# Mutations in a minibinder against a phosphotyrosine protein phosphatase

The target was a phosphotyrosine protein phosphatase I domain-containing protein from Actinomycetota.

Target sequence: MTEPREIVVVCYGNICRSPMGEVLLQRALDERLGEGAILVTSAGIGADDGRPPSQGTIKAMAARGIDLRFTRSTYLTAAHAARAWRLYCMEQYQMDRVRALLDEHPERVMLLDGEEVPDPIGSGQQIYDEVALQIERLLPAVVDDIARAISAEEAPV

Starting binder: QRRKRRRASFTAKDAAGRTWYILTTFETPVDDDDDDDDDDDFELLDEDDPLYQEMAAAVRASQ

Predicted complex (target, then binder):
């Protein structure tokens, strides 16, 4: 039995942005490639383990029919980063720190379609909603790129 | 006893019939020692797993 490729969505605290990215990307990939074809997780380069998502994130996802109340934050370890087929960071400095954890293939650490997603922490609900919309806008290109990369790896001799 | 992080995504309906997509993480005991080399390993649960059904029931009850 072969474990699925894992994609890790990364932000700083794993309570605002990367939980949105995780669930939105997982749902999009399930729809495109079939349920469970790719495992999407999330983590934070400065996260405390076991924290619930921010209320702004919970509300933004609830507006989309997504319940994140039972999700908990995870610290990004070097072992976790090393297992990932790809990592998608919210900001350039996060990408740089994750690449420093890796021995090989730093090109697998990316932004979402090359764009930074600003940190909504400390802001009103409108800013959280704008972050969710931004991620949704970026995802079709990200999903297409993922699907093409997988097809290229699995092409016959 | 060592505990492993588990992860599940599933759908459930609330009392009004609205369908929700739910993502959850939780911890369960493992049978093996703590010398596993995957500290933050996540296991995706499918609908056949009793833990999936237990989580779905708990989430539905929390509405």
């Amino acid at each position: 039995m072969t474990e699925p490729r894992e994609i890790v969505v990364v932000c700083y605290g794993n309570i605002c942005r990367s939980p949105m990215g995780e669930v939105l990307l997982q749902r999009a990939l399930d729809e495109r490639l079939g349920e469970g074809a790719i495992l999407v997780t999330s983590a934070g380069i400065g996260a405390d383990d076991g924290r619930p998502p921010s209320q702004g994130t919970i509300k933004a996802m609830a507006a989309r029919g997504i319940d994140l109340r039972f999700t908990r934050s995870t610290y990004l370890t070097a072992a976790h980063a090393a297992r990932a087929w790809r990592l998608y960071c919210m900001e350039q400095y996060q990408m740089d720190r994750v690449r420093a954890l890796l021995d090989e293939h730093p090109e697998r650490v990316m932004l979402l379609d090359g764009e930074e997603v600003p940190d909504p922490i400390g802001s009103g609900q409108q800013i959280y909603d704008e972050v969710a919309l931004q991620i949704e806008r970026l995802l079709p290109a990200v999903v297409d790129d993922i699907a093409r990369a997988i097809s290229a790896e699995e092409a016959p001799v | 006893q060592r505990r492993k992080r588990r992860r599940a995504s599933f759908t459930a309906k609330d009392a009004a019939g609205r369908t929700w997509y739910i993502l959850t993480t939780f911890e369960t005991p493992v049978d093996d020692d703590d010398d596993d080399d995957d500290d933050d390993d996540f296991e995706l649960l499918d609908e056949d797993d009793p833990l999936y059904q237990e989580m779905a029931a708990a989430v539905r009850a929390s509405q």

All structures and outcomes below are a structural model's predictions, plausible but not verified by experiment.

## The helix and strands

The first variant changed binder methionine 55, a helix residue without steady target contact, to alanine. Predicted affinity was maintained relative to the starting design. Alanine made no contact either, which probably explains the tolerance, and methionine was retained.

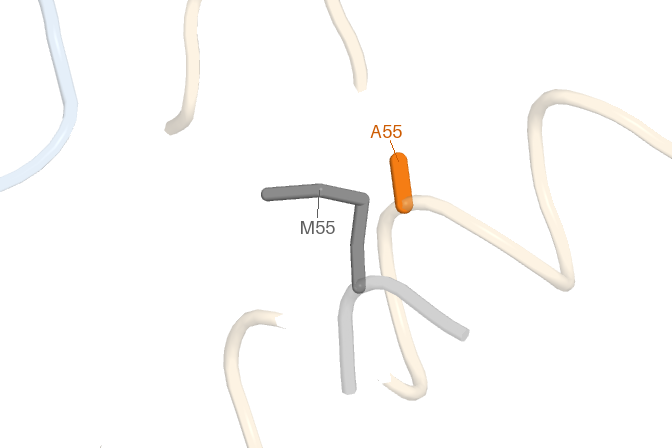
Methionine 55 to alanine, with the old side chain gray and the new orange; target residues, blue in close-ups, are too distant to appear here. Each close-up shows one of several predicted models, with close polar atoms joined by dashes; the text follows the consensus of the predictions, so the two can differ.

The next variant changed binder arginine 3 to leucine, glutamate 27 to arginine, phenylalanine 42 to tryptophan and tyrosine 52 to valine. Only the phenylalanine had touched the target, at Thr41 and Thr74. When these mutations were introduced, predicted binding improved, giving a new best design so far. Binder Arg27 formed a salt bridge with target Asp49, while the tryptophan only grazed target Glu6. Charge pairing may have helped, but no mutation was isolated.

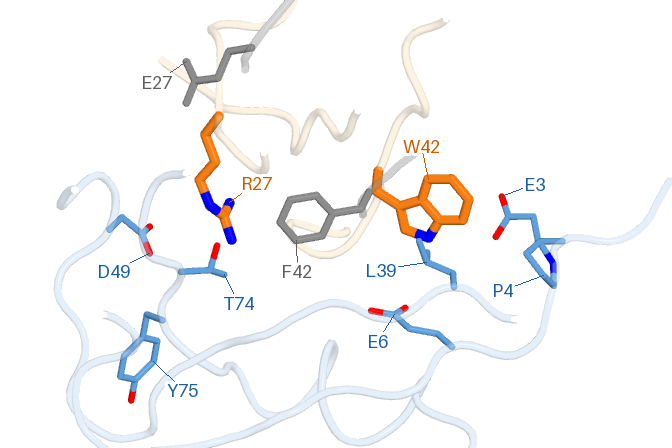
Phenylalanine 42 to tryptophan and glutamate 27 to arginine, with target Glu6, Asp49 and Thr74.

Binder arginine 18, hydrogen-bonded to the backbone of target Ala62, was changed to glutamate, and methionine 55, now against target Phe70, to leucine. Afterward, modelled affinity was lower, and both were discarded. Leucine preserved the packing, but glutamate lost contact, plausibly because it cannot donate a hydrogen bond to a backbone carbonyl.

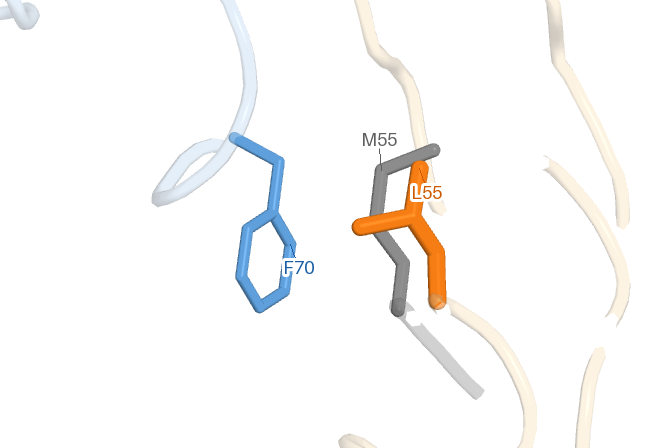
Methionine 55 to leucine, with target Phe70.

Binder arginine 7 was changed to alanine and threonine 24 to histidine. The arginine had paired with target Glu22, rested on Leu39 and hydrogen-bonded to Gln26 and the Val40 backbone; the threonine had packed against target Phe70 and bonded to its backbone. Predicted affinity decreased sharply, and the variant was dropped. It could not be placed reliably on the target, so loss of the arginine's network is only a possible cause.

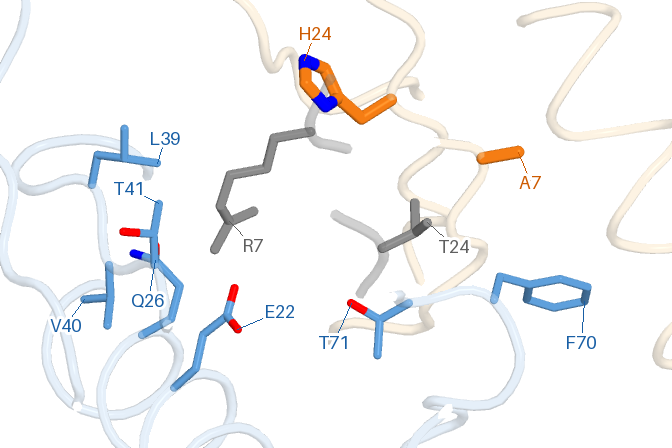
Arginine 7 to alanine and threonine 24 to histidine, overlaid on the earlier pose, with target Glu22, Gln26 and Phe70.

## The acidic loop and strand contacts

Binder aspartate 40, which contacted target Thr77, Ala79 and His80, was changed to serine. With this mutation, predicted binding held steady, and aspartate stayed. Serine hydrogen-bonded to target Arg83 instead, suggesting that the loop can exchange polar partners.

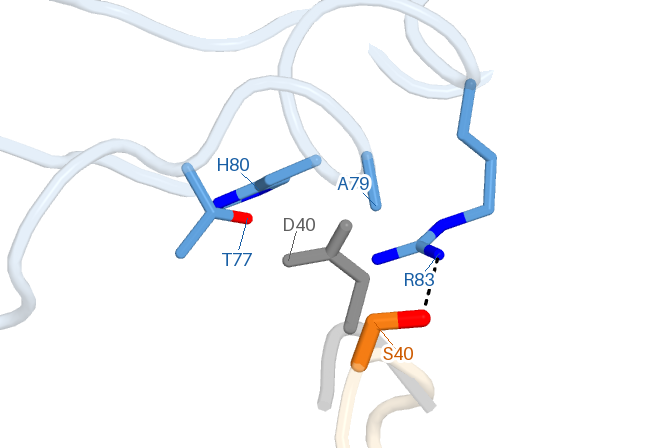
Aspartate 40 to serine, with target Thr77, Ala79, His80 and Arg83.

Binder arginine 18 was changed to methionine and leucine 23 to phenylalanine. The former had bonded to target Ala62, and the latter had nestled among target Glu22, Val23 and Leu68. After these mutations, computed affinity was lower, and neither was kept. The binding geometry was uncertain, though a lost hydrogen bond or crowding by the ring could have contributed.

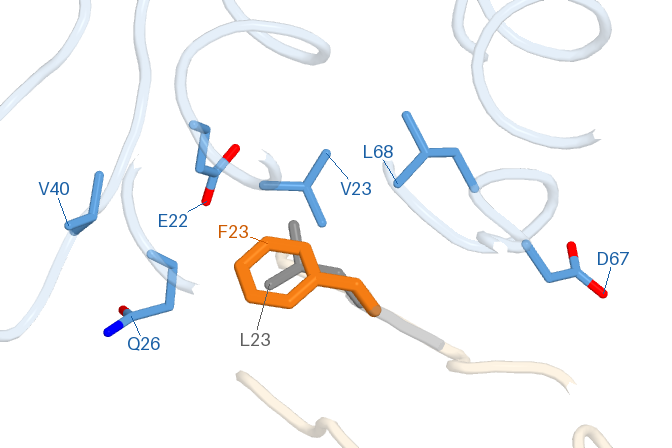
Leucine 23 to phenylalanine, with target Glu22, Val23 and Leu68.

Another variant changed binder arginine 7 to histidine, threonine 25 to isoleucine, phenylalanine 26 to leucine and alanine 58 to serine. On the target, these had respectively contacted the Glu22 patch, Thr71 and Arg72, Arg72 alone, and Phe70. Expected affinity decreased greatly, and all were discarded. No dependable complex emerged. Histidine, shorter and mostly neutral, probably could not replace arginine's salt bridge, although the other mutations may also have mattered.

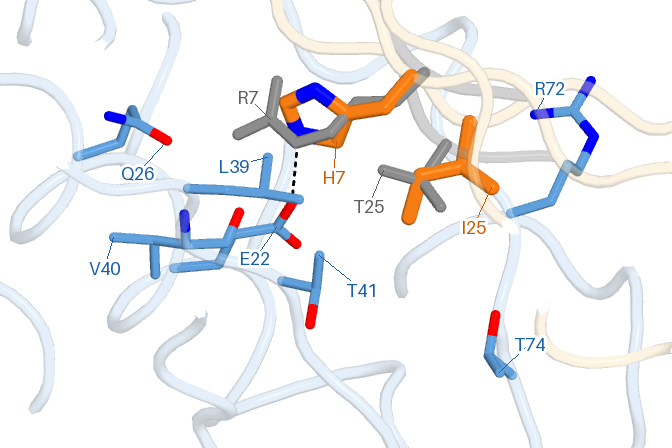
Arginine 7 to histidine and threonine 25 to isoleucine, with target Glu22, Gln26 and Arg72.

Binder arginine 5, hydrogen-bonded to target His80, was changed to tyrosine, and binder arginine 27, paired with target Asp49, to asparagine. When both were introduced, modelled binding held steady, so the arginines remained. Asparagine made only glancing contacts, but tyrosine lay against target Asp49 and Thr74 and hydrogen-bonded to the aspartate, perhaps offsetting the lost salt bridge.

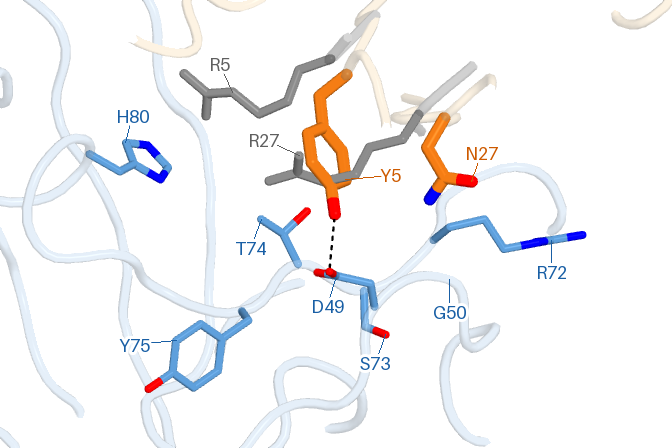
Arginine 5 to tyrosine and arginine 27 to asparagine, with target Asp49, Thr74 and His80.

Binder isoleucine 22, against target Phe70, was changed to valine, and tryptophan 42, grazing target Glu6, to tyrosine. Afterward, predicted affinity was higher, and both were carried forward. Valine kept the packing, and tyrosine settled on target Thr41. The smaller ring may fit this target strand more easily, though the two effects were not separated.

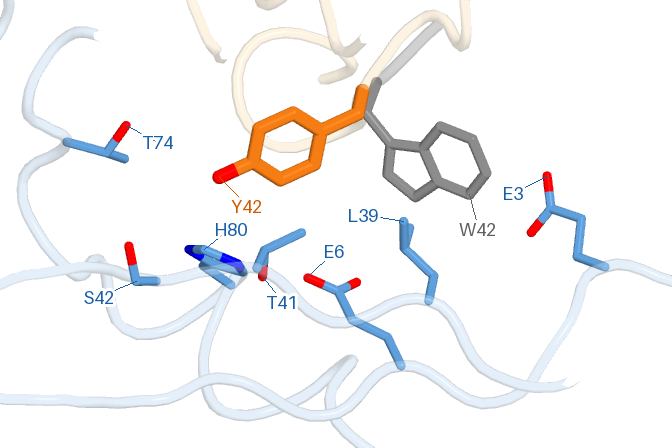
Tryptophan 42 to tyrosine, with target Glu6, Leu39 and Thr41.

## Around target Phe70 and Arg72

Binder aspartate 31, without steady target contact, was changed to proline, and methionine 55, against target Phe70, to alanine. Relative to the best design so far, computed affinity decreased, and the pair was dropped. Proline made no contact and alanine still reached Phe70, but binder Val22 lost its packing there and Thr24 its hydrogen bond. An indirect shift of the strand may have been responsible.

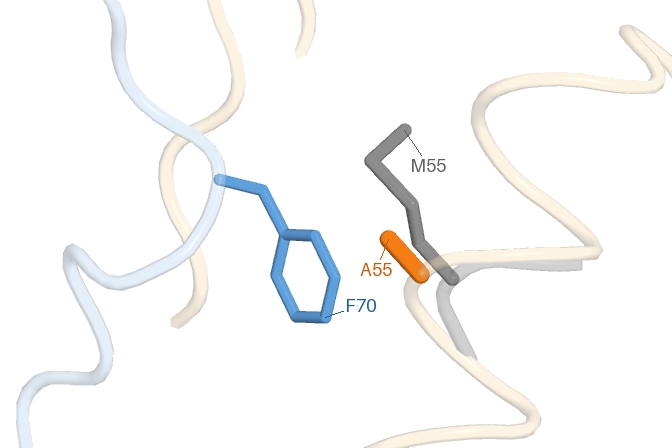
Methionine 55 to alanine, with target Phe70.

Binder methionine 55 to alanine was then combined with threonine 24 to valine. Both old residues had touched target Phe70; the threonine also bonded to its backbone and met target Thr71. With this pair, predicted binding improved, and both were kept. Both new side chains lay against Phe70, whose ring plausibly suits nonpolar neighbors. Since the alanine had brought no gain earlier, valine was the likelier contributor, although it was not tested alone.

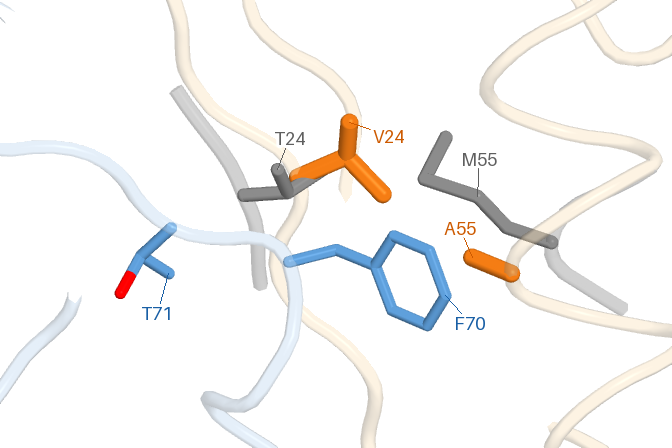
Threonine 24 to valine and methionine 55 to alanine, with target Phe70 and Thr71.

Binder phenylalanine 26, which brushed target Arg72, was changed to alanine. After this mutation, modelled affinity was higher, and alanine was adopted. It made no steady contact, and two neighboring hydrogen bonds to the target disappeared, so the contacts did not explain the gain.

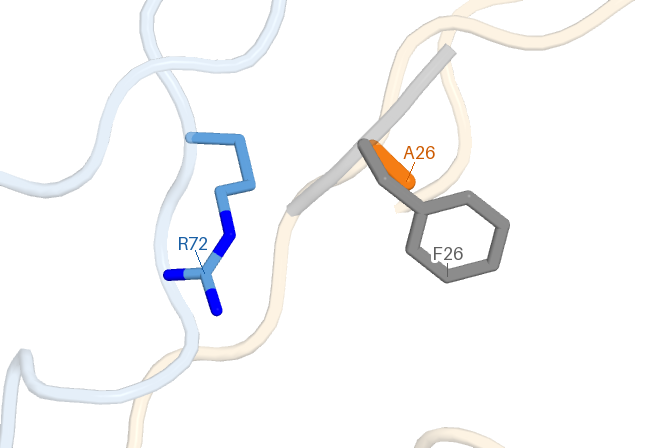
Phenylalanine 26 to alanine, with target Arg72.

## Along the binder's second strand

Binder tyrosine 21, lying against target Val23, Arg27 and Ile66, was changed to aspartate. Predicted affinity was maintained, and tyrosine stayed. Aspartate preserved the backbone pairing with target Gly65 and Asp67 and formed a salt bridge with target Arg27, which may have compensated for reduced packing.

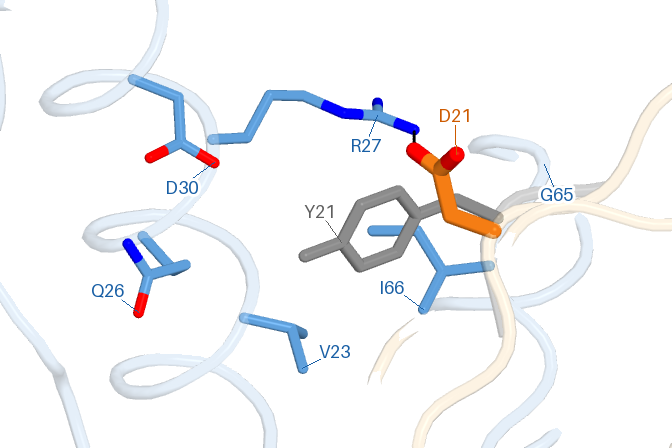
Tyrosine 21 to aspartate, with target Val23, Arg27 and Ile66.

Binder threonine 25, which contacted target Phe70, Thr71 and Arg72, was changed to asparagine, and aspartate 41, salt-bridged to target Arg83, to tyrosine. When these were introduced, computed binding declined, and neither was retained. Asparagine reproduced the threonine's contacts, whereas tyrosine merely skimmed target Glu3, making the lost salt bridge a plausible cause.

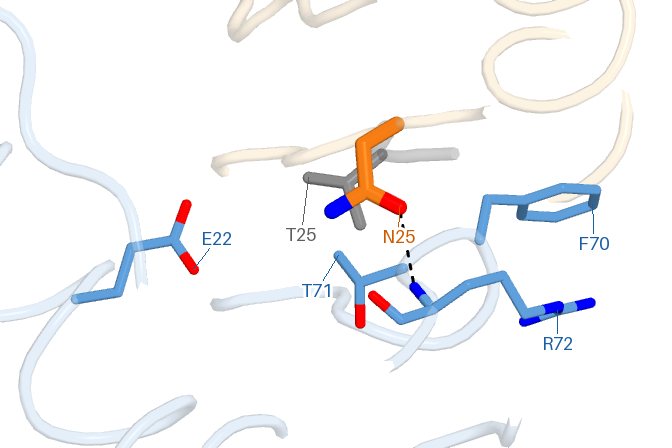
Threonine 25 to asparagine, with target Phe70, Thr71 and Arg72.

Binder arginine 27, paired with target Asp49 and resting on Thr74, was changed to tyrosine, and aspartate 38, lightly touching target Arg83, to valine. Afterward, expected affinity was much lower, and the variant was set aside. Valine made no contact, while tyrosine engaged target Gly50, Arg72, Ser73 and Thr74. These contacts may not have made up for the salt bridge, though the loop mutation could also have been costly.

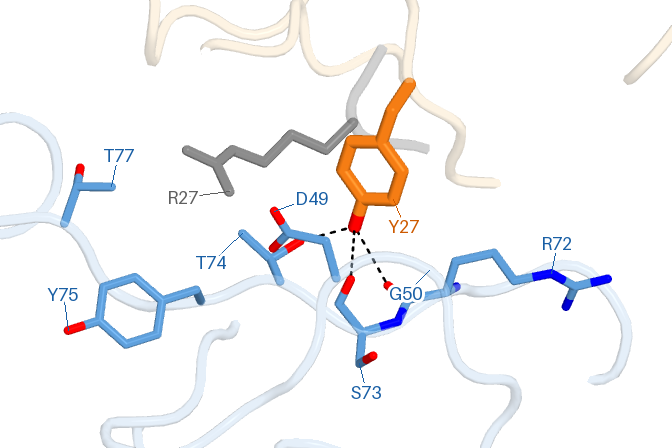
Arginine 27 to tyrosine, with target Asp49, Gly50, Arg72 and Thr74.

Binder leucine 23, seated among target Glu22, Leu68 and Thr71, was changed to tyrosine. Predicted affinity decreased steeply, so leucine remained. Tyrosine kept the backbone bond to target Asp67 but lay against Val23, Ile66 and Leu68, while binder Arg7 and Tyr21 lost contacts. The ring was probably too bulky, consistent with the earlier variant carrying phenylalanine here.

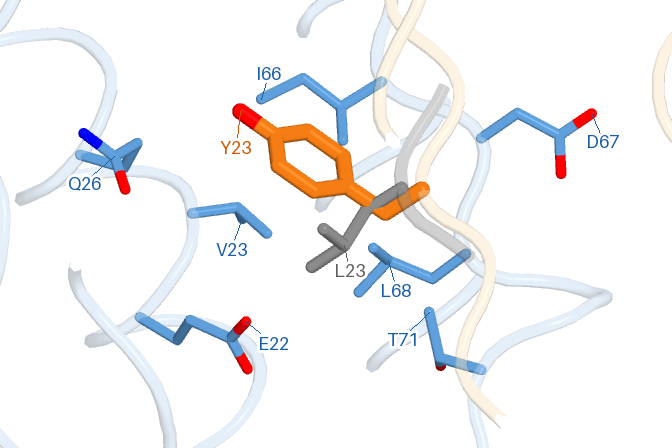
Leucine 23 to tyrosine, with target Glu22, Val23, Ile66 and Leu68.

A further variant changed binder leucine 3 to asparagine, tyrosine 21 to aspartate, arginine 27 to phenylalanine and alanine 55 to lysine. On the target, these had respectively grazed Asp49, covered the Val23 patch, paired with Asp49 and touched Phe70. With these mutations, modelled binding declined, and none was kept. Asparagine made no contact, aspartate again paired with target Arg27, and lysine still met Phe70. Phenylalanine packed broadly but could not form a salt bridge with target Asp49, one possible reason for the decline.

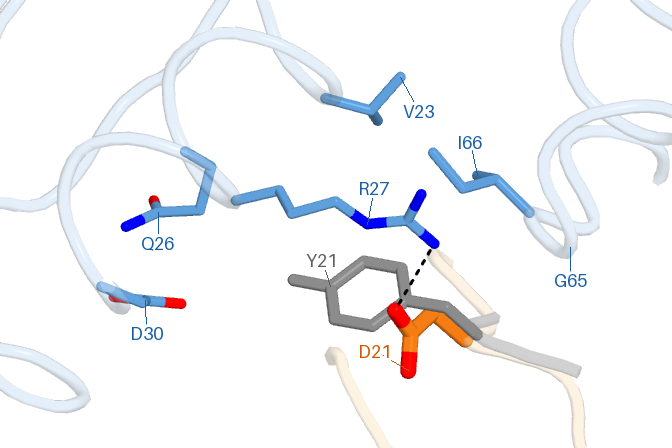
Tyrosine 21 to aspartate, with target Val23, Arg27 and Gly65.

## The whole interface

The best design overall was the one produced by phenylalanine 26 to alanine, and it was predicted to bind far better than the start. It also carried the earlier changes to binder Leu3, Val22, Val24, Arg27, Tyr42, Val52 and Ala55.

Final binder: QRLKRRRASFTAKDAAGRTWYVLVTARTPVDDDDDDDDDDDYELLDEDDPLVQEAAAAVRASQ

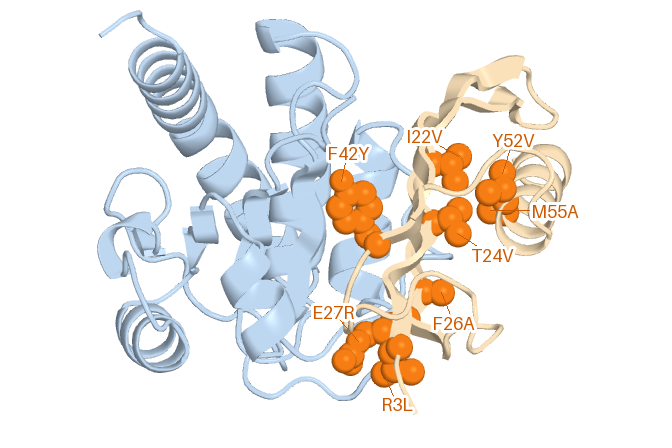
The final complex, with the target pale blue, the binder pale orange and side chains that differ from the start as orange spheres.

The predictions favored a binder strand pairing its backbone, at positions 21, 23 and 25, with target Gly65, Asp67 and Phe70. Binder Trp20 packed alongside but was never varied. Binder position 23 suited leucine, while position 21 accepted either aromatic packing or an acid facing target Arg27. The favored design also had small nonpolar residues at 24, 26 and 55 and tyrosine at 42.

Around this core, the predictions favored complementary polar groups: binder Arg7 at target Glu22, binder Arg18 at the target Ala62 backbone, binder Asp41 at target Arg83, and a partner for target Asp49, either binder Arg27 or possibly Tyr5. Most of these preferences were inferred from combined mutations. The modelled results argued against aromatic rings at binder position 23 and against removing these polar contacts without a substitute.